Nanobody edits against the toxin YoeB

The surface covered by the starting nanobody centres on a short helix near the C-terminus of YoeB, a toxin from Candidatus Gottesmanbacteria, and extends toward its N-terminal region. All structures and changes in binding described here are computed, and none has been checked by experiment.

Target: MPYIRLRPSFTRQLRKFTKKNIDKKEAVKEALRRFSLDPDYPSLHLEKLSGQKMWTMRIDSSNRLFFVWSDEGDAAIFFYVGSHDAYRIAK

Starting nanobody: QVQLQESGGGLVEAGGSLRLSCLGSGLAERFTAVGWFRQAPGKEREFVASIRLRRGITNYADSVKGRFTISRDNAKNTVYLQMSSLKPEDTAVYYCAGLTRSFDLVWGQGTQVTVSS

In silico complex, binder last:
Amino acid sequence: MPYIRLRPSFTRQLRKFTKKNIDKKEAVKEALRRFSLDPDYPSLHLEKLSGQKMWTMRIDSSNRLFFVWSDEGDAAIFFYVGSHDAYRIAK
Amino acid sequence: QVQLQESGGGLVEAGGSLRLSCLGSGLAERFTAVGWFRQAPGKEREFVASIRLRRGITNYADSVKGRFTISRDNAKNTVYLQMSSLKPEDTAVYYCAGLTRSFDLVWGQGTQVTVSS
Repeated sequence: MPYIRLRPSFTRQLRKFTKKNIDKKEAVKEALRRFSLDPDYPSLHLEKLSGQKMWTMRIDSSNRLFFVWSDEGDAAIFFYVGSHDAYRIAK
Repeated sequence: QVQLQESGGGLVEAGGSLRLSCLGSGLAERFTAVGWFRQAPGKEREFVASIRLRRGITNYADSVKGRFTISRDNAKNTVYLQMSSLKPEDTAVYYCAGLTRSFDLVWGQGTQVTVSS
């Protein structure tokens, strides 16, 4: 079971992302719960981005959570939430 | 109810140029950044370019670097994509997208660009 860590900027972004949207709040909460129990849970569709050290997992049809593994490999460090296309613009 | 409107698409010969426009009411008030994406038939939508509206910081996909330039005119609520040295591979529907402060995307309807050989 991996530890979950959140970068400070992610906590602020998550608050903005879920503001006024209960479905997004629940999707993030459920995805993180599933991830902490089993990162290989099929609905998460865990994916490493080619040529990068970052990973994504699905929270709904359009949105993903973005993270990197800690150096020890025992913690996932989350840094972005949103669509892959939104990340491309925001980067 | 259209919040973003693309224009400037059309048919152009290889090696030619086009300028796309993305117009949106209150663009810099509503969005922190605007991007261009494209989708060819049977292919996944791909990122082309983006611009941060406040600071003007730009980013480009490798396939268009040196040929395409994204710019903004905040006073006119418009973002431009200047496309030069066009290739048949650039044929696609081009979409602009605005990134909101809540990190959602708002999409335009798309404009067709066709590059003939």

Numbering runs sequentially along each chain, without an antibody scheme, and edits always refer to the binder. Initially, binder Phe37, Phe47, Leu99, Leu105 and Trp107 gather around the target's Asp85 to Ala90, and binder Arg45 forms a salt bridge with Asp85. Each variant is built on, and compared with, the best design so far, called the incumbent.

What do V34L, A97I, R101M and L105V do together? The modelled interface deteriorates sharply, and the binder has no reliable placement. Leu105 lay against target Asp85 and Ala86, while Val34 and Ala97 grazed target Ile89. Shortening the first and enlarging the others may spoil the fit around the helix.

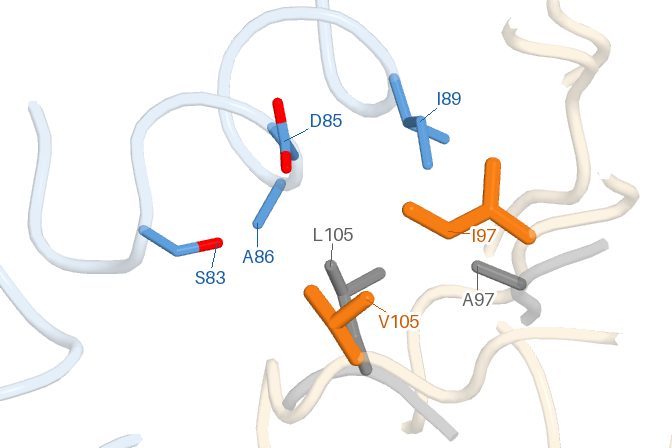
L105V and A97I near target Asp85, Ala86 and Ile89, with old side chains gray, new ones orange and target residues blue. Here and below, any dashes link polar atoms that lie close in one sampled model; a bond that most other predictions lack is treated as absent in the text.

How does S50I fare with F103Q? The pair is predicted to weaken binding greatly. Binder Ser50 rested on target Ile89, and Phe103 on target Gln13 and Lys16. With no dependable model of the complex, crowding by isoleucine and loss of the ring are both possible causes.

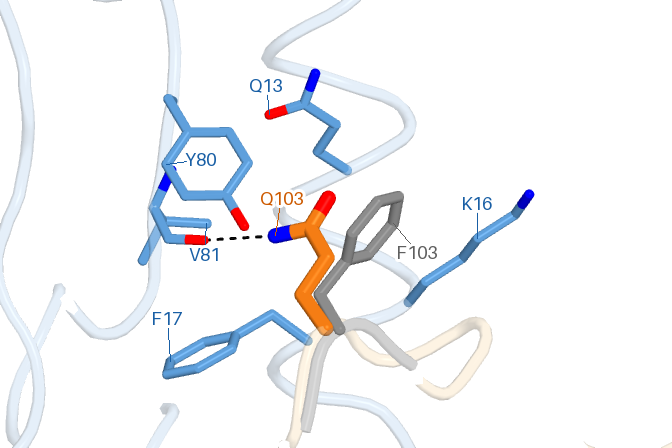
F103Q beside target Gln13, Lys16 and Phe17.

What about A33V, S50T, S102D and L105I? This variant ranks worse, and its position is uncertain. Ala33 and Ser50 of the binder bordered target Ile89, and Leu105 met the same helix. All become beta-branched, which may fit poorly there.

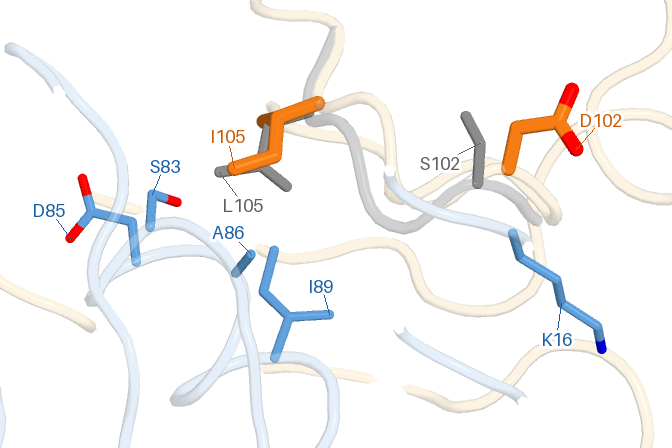
L105I and S102D with target Lys16, Asp85 and Ala86.

What follows from A33W and L99G? The modelled interaction gets much weaker, leaving no trustworthy pose. Glycine removes the CDR3 side chain that covered target Ala86, Ile89 and Ala90, and a tryptophan in CDR1 evidently does not compensate.

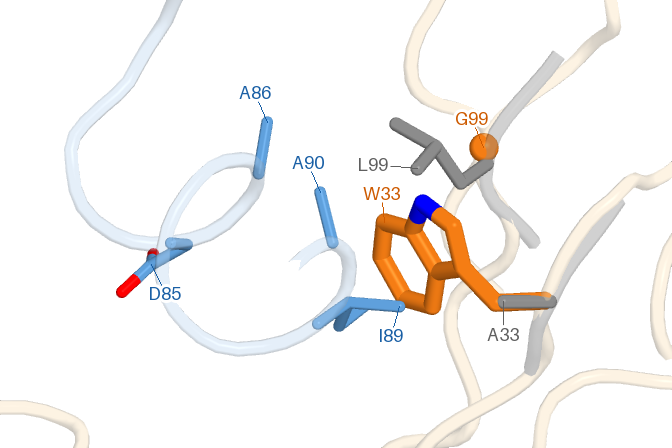
L99G and A33W near target Ala86, Ile89 and Ala90.

What happens with A33S and R101T? Predicted binding is essentially unchanged, so neither edit is kept. Ser33 adds a hydrogen bond to the backbone of target Ile89, while Thr101 makes no lasting contact. Binder Phe103 trades target Gln13 for Met54 and Phe66, and Arg52 switches its backbone bond from target Ala90 to target Ser50. Gains and losses may cancel.

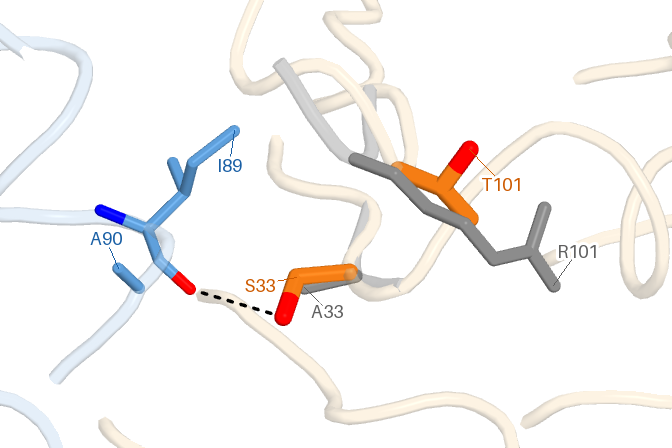
A33S and R101T, shown with target Ile89 and Ala90.

How do A33G, L99F, F103V and L105Y perform? They are expected to reduce affinity substantially, and no clear binding mode emerges. Both leucines sat against the target helix, where rigid aromatic rings may be too bulky.

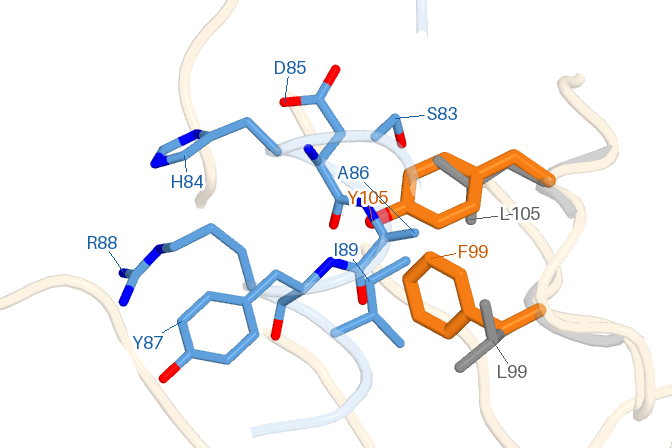
L105Y and L99F along target Asp85 to Ile89.

What comes of A33S, T100D, S102Q and D104G? The modelled interface improves, and this variant becomes the incumbent. The binder shifts, and Ser33 hydrogen-bonds to target Gln52 and the Ile89 backbone. Gln102, whose predecessor only brushed target Lys16 and Phe17, lies against target Arg7 and makes a backbone bond to Ser9.

Gly104 gives up a salt bridge to target Lys24, and both it and Asp100 lightly touch target Phe79. Glycine's flexibility may let CDR3 resettle. Since A33S brought no net gain in its earlier pairing, the credit belongs to the combination.

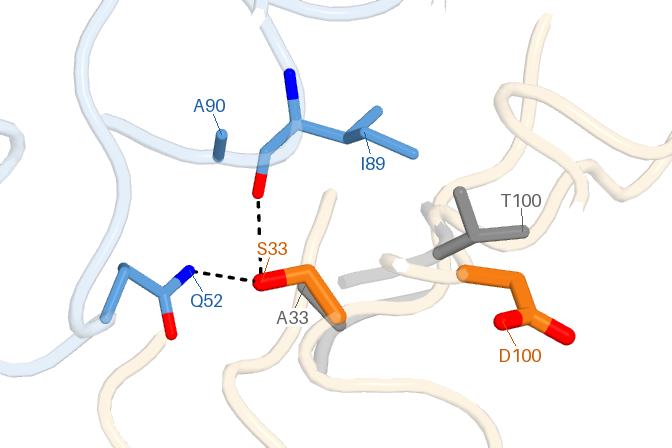
A33S and T100D, shown with target Gln52, Ile89 and Ala90.

What is the effect of S50W, R54T, R101W and F103N? The variant ranks far worse and cannot be placed reliably. In the shifted pose, Arg101 stretched across target Met54, Val68 and Phe79, and binder Ser50 still met target Ile89. Tryptophan could overfill either site.

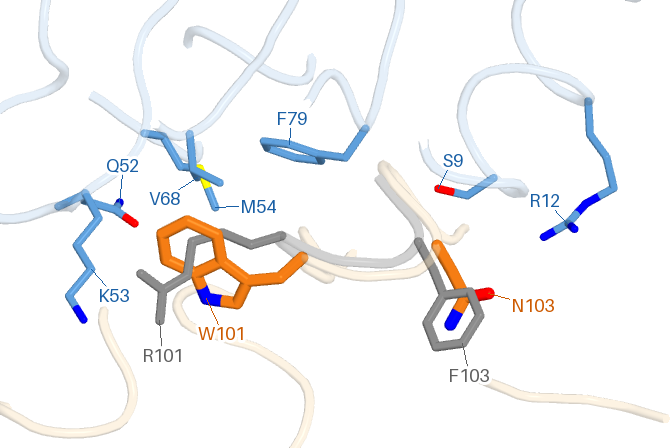
R101W and F103N near target Ser9, Met54, Val68 and Phe79.

How do T32I and S33L work out in CDR1? They are predicted to weaken binding severely, with no settled pose. Thr32 leaned on target Met54. Leucine cannot reproduce the hydrogen bonds from Ser33's hydroxyl to target Gln52 and Ile89, a plausible part of the loss.

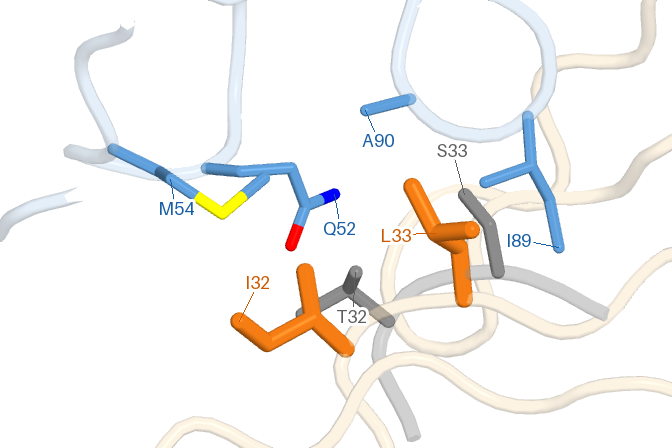
S33L and T32I beside target Gln52, Met54 and Ile89.

And S33R, S50T, R101K and F103Y? The modelled interaction becomes far weaker and its geometry uncertain. The last three edits are chemically mild, whereas Arg33 brings a long, charged chain to serine's spot between target Gln52 and Ile89. That makes it a suspect, though an unproven one.

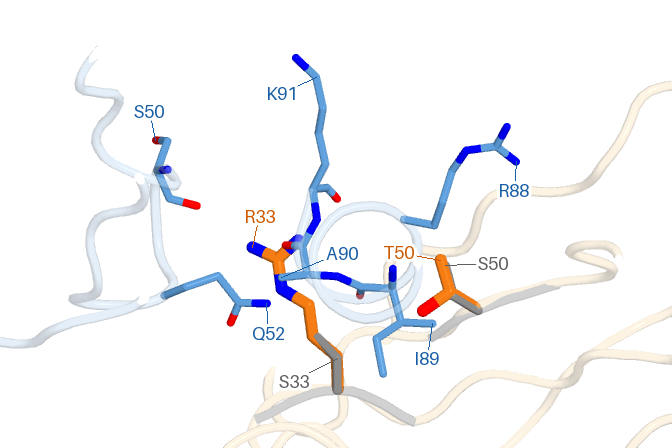
S33R and S50T near target Gln52, Ile89 and Ala90.

Where do A28T, R52K, R54K and F103D lead? They are expected to enhance affinity, and all pass into the new incumbent. Arg52 bonded to the backbone of target Ser50; Lys52 instead lies along the target's terminal Lys91 and bonds to its backbone, still touching Gln52. Binder Gln102 gains a hydrogen bond to target Arg7.

Asp103 keeps the backbone bond to target Gln13, so that contact needs no ring. Thr28 makes no stable contact, and Lys54 sits near target Lys53, a like charge. The new bonds may outweigh that repulsion.

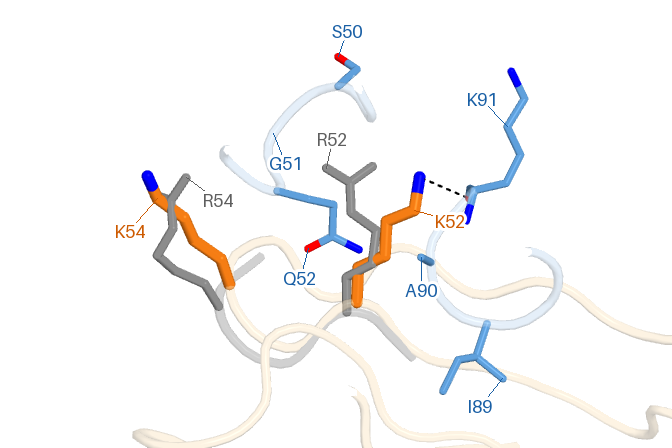
R52K and R54K beside target Ser50, Gln52 and Lys91.

What do T32V, G35Y, S50G and L105I bring? The modelled interface deteriorates badly, and the pose becomes unreliable. Gly35 skimmed target Ile89, probably leaving little room for tyrosine. Leu105 touched target Tyr80, Asp85, Ala86 and Ile89, a fit that even its isomer might disturb.

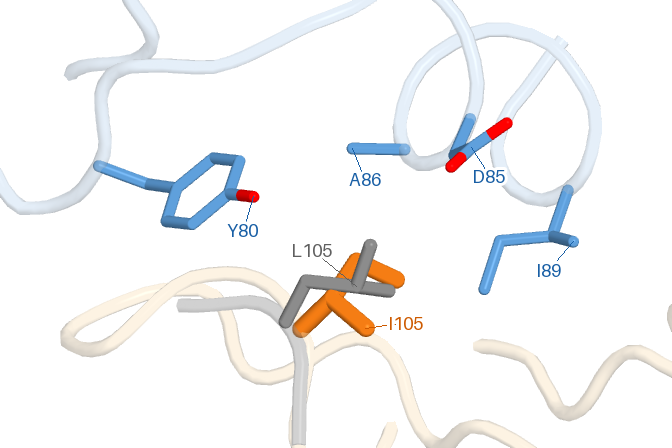
L105I among target Tyr80, Asp85, Ala86 and Ile89.

How does the binder respond to S50N, G98L, L99F and G104R? It ranks much worse, without a credible placement. Gly98 skirted target Ile89, Leu99 bridged target Met54 and Ile89, and Gly104 passed target Phe79 and Tyr80. Every edit adds volume, so crowding is a reasonable inference.

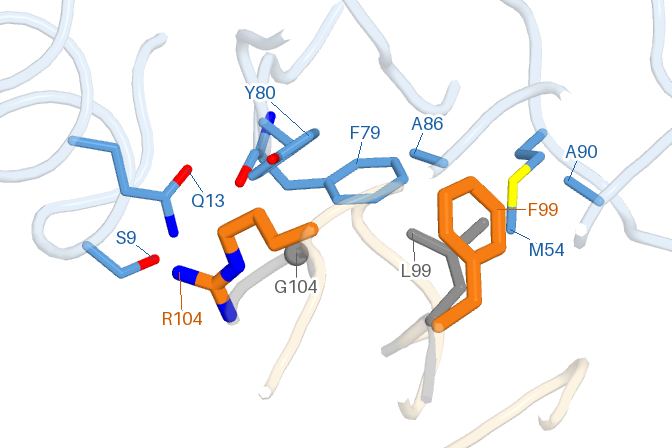
L99F and G104R near target Gln13, Met54, Phe79 and Tyr80.

What results from T32F, S33Y, G35V and D103K? A large drop in affinity is expected, and the complex is poorly defined. The CDR1 edits enlarge small residues facing target Met54, Gln52 and Ile89, perhaps holding the loop off the surface. The charge reversal at binder position 103 could also contribute.

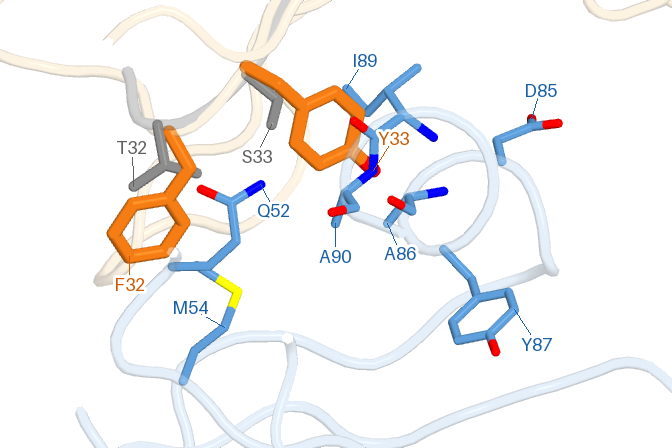
S33Y and T32F near target Gln52, Met54 and Ile89.

What if S33Y is paired with K52W? The modelled interaction gets much weaker, although a pose does form. Tyr33 touches target Ile89 and Ala90 and bonds to the target's Ser50 backbone, but loses serine's hydrogen bonds. Trp52 leaves target Lys91 for Ser50 and Gly51. Binder Phe47 loses target Ile89 and Arg101 its bond to target Arg7, suggesting that the rings displace the wider interface.

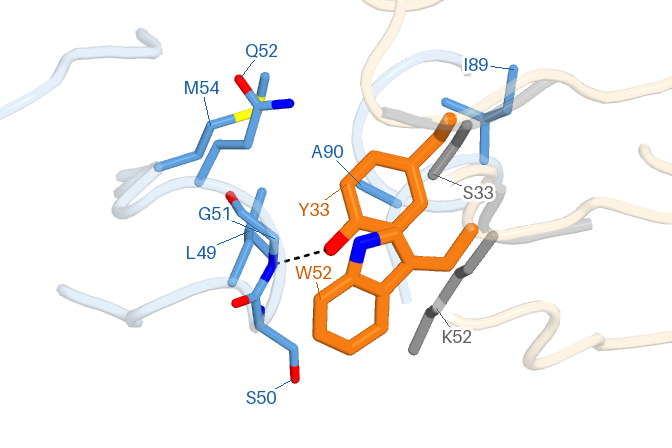
S33Y and K52W with target Ser50, Gly51, Gln52 and Ile89.

How do T32A, S33D, G98L and L105Q compare? They rank far below the incumbent, with no convincing pose. Asp33 puts a charge beside target Ile89, and Gln105 makes a hydrophobic contact with the helix polar. Burying either group could be costly.

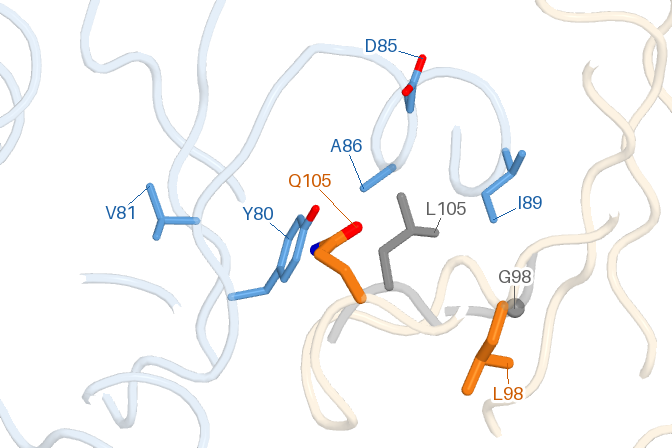
L105Q and G98L near target Tyr80, Ala86 and Ile89.

What about S33A, K52R, R101Y and G104D? This set is predicted to weaken binding markedly, and placement is doubtful. Three edits restore starting residues, removing the hydroxyl that bonded to target Gln52, the lysine that reached target Lys91 and the glycine near target Phe79. Those reversals may not suit the shifted pose, though Tyr101 could equally be responsible.

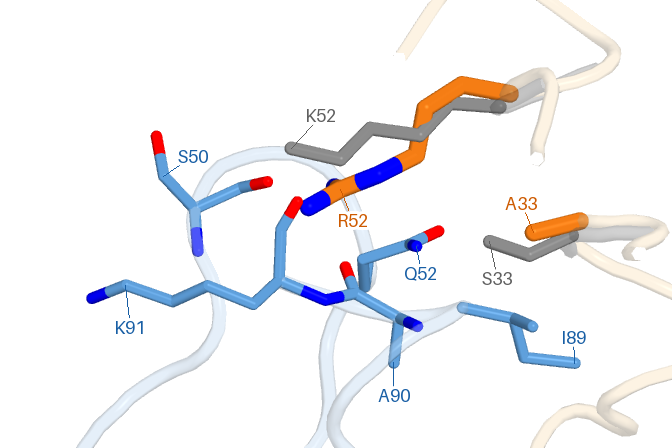
K52R and S33A beside target Gln52, Ile89 and Lys91.

What changes with E29K and R101T? The modelled interface improves, and both edits are kept. Thr101 retains arginine's backbone bond to target Arg7 and its contact with Val68 and Phe79, but releases Met54. Binder Leu99 now reaches target Phe79, while Gln102 loses its hydrogen bond to Arg7.

Removing a positive charge near Arg7 may help, and R101T's earlier neutral showing came before the pose shifted. Position 29 makes no steady contact with either residue, so contacts cannot explain any share it has.

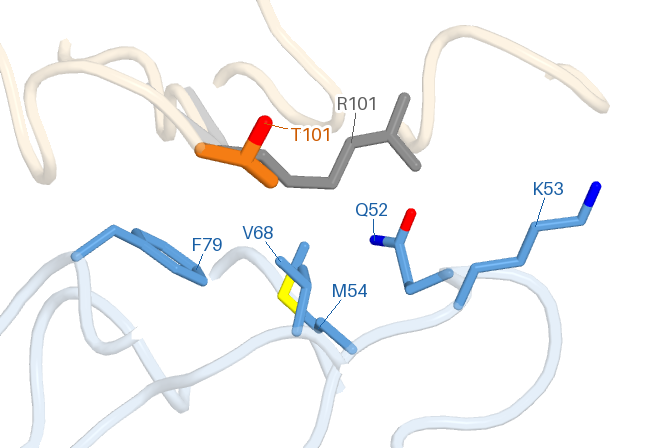
R101T beside target Met54, Val68 and Phe79.

This variant is the best overall, ranking far better than the start, with a confidently predicted interface.

Final nanobody: QVQLQESGGGLVEAGGSLRLSCLGSGLTKRFTSVGWFRQAPGKEREFVASIKLKRGITNYADSVKGRFTISRDNAKNTVYLQMSSLKPEDTAVYYCAGLDTQDGLVWGQGTQVTVSS

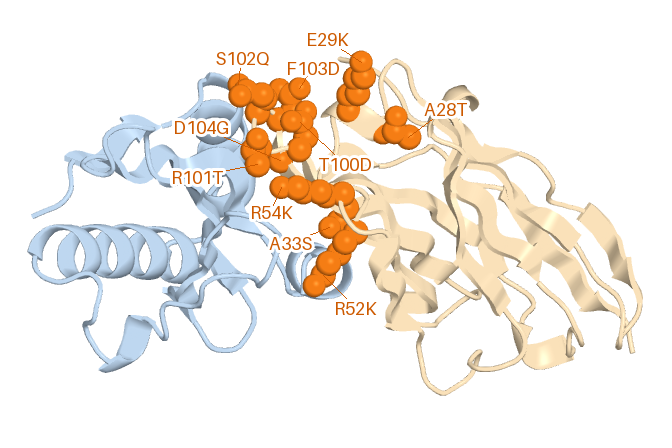
The final complex, with the target pale blue, the binder pale orange and side chains that differ from the start as orange spheres.

What does this target want from a binder? The predictions favor enclosing target Ile89 and its helix with binder Phe37, Phe47, Leu99, Leu105 and Trp107, with Arg45 pairing with target Asp85. Nearby, they favor a small hydrogen-bonding serine at binder position 33, serine at 50, and lysine at 52 reaching target Lys91.

In CDR3, they favor a compact Thr101 against target Val68 and Phe79, backbone bonds from positions 101 to 103 to target Arg7, Ser9 and Gln13, and glycine at 104. They disfavor added bulk at binder positions 32, 33, 35 and 98, and replacement of Ser50, Leu99 or Leu105. Because every variant combines edits, these preferences describe patterns across designs, with no single residue tested alone.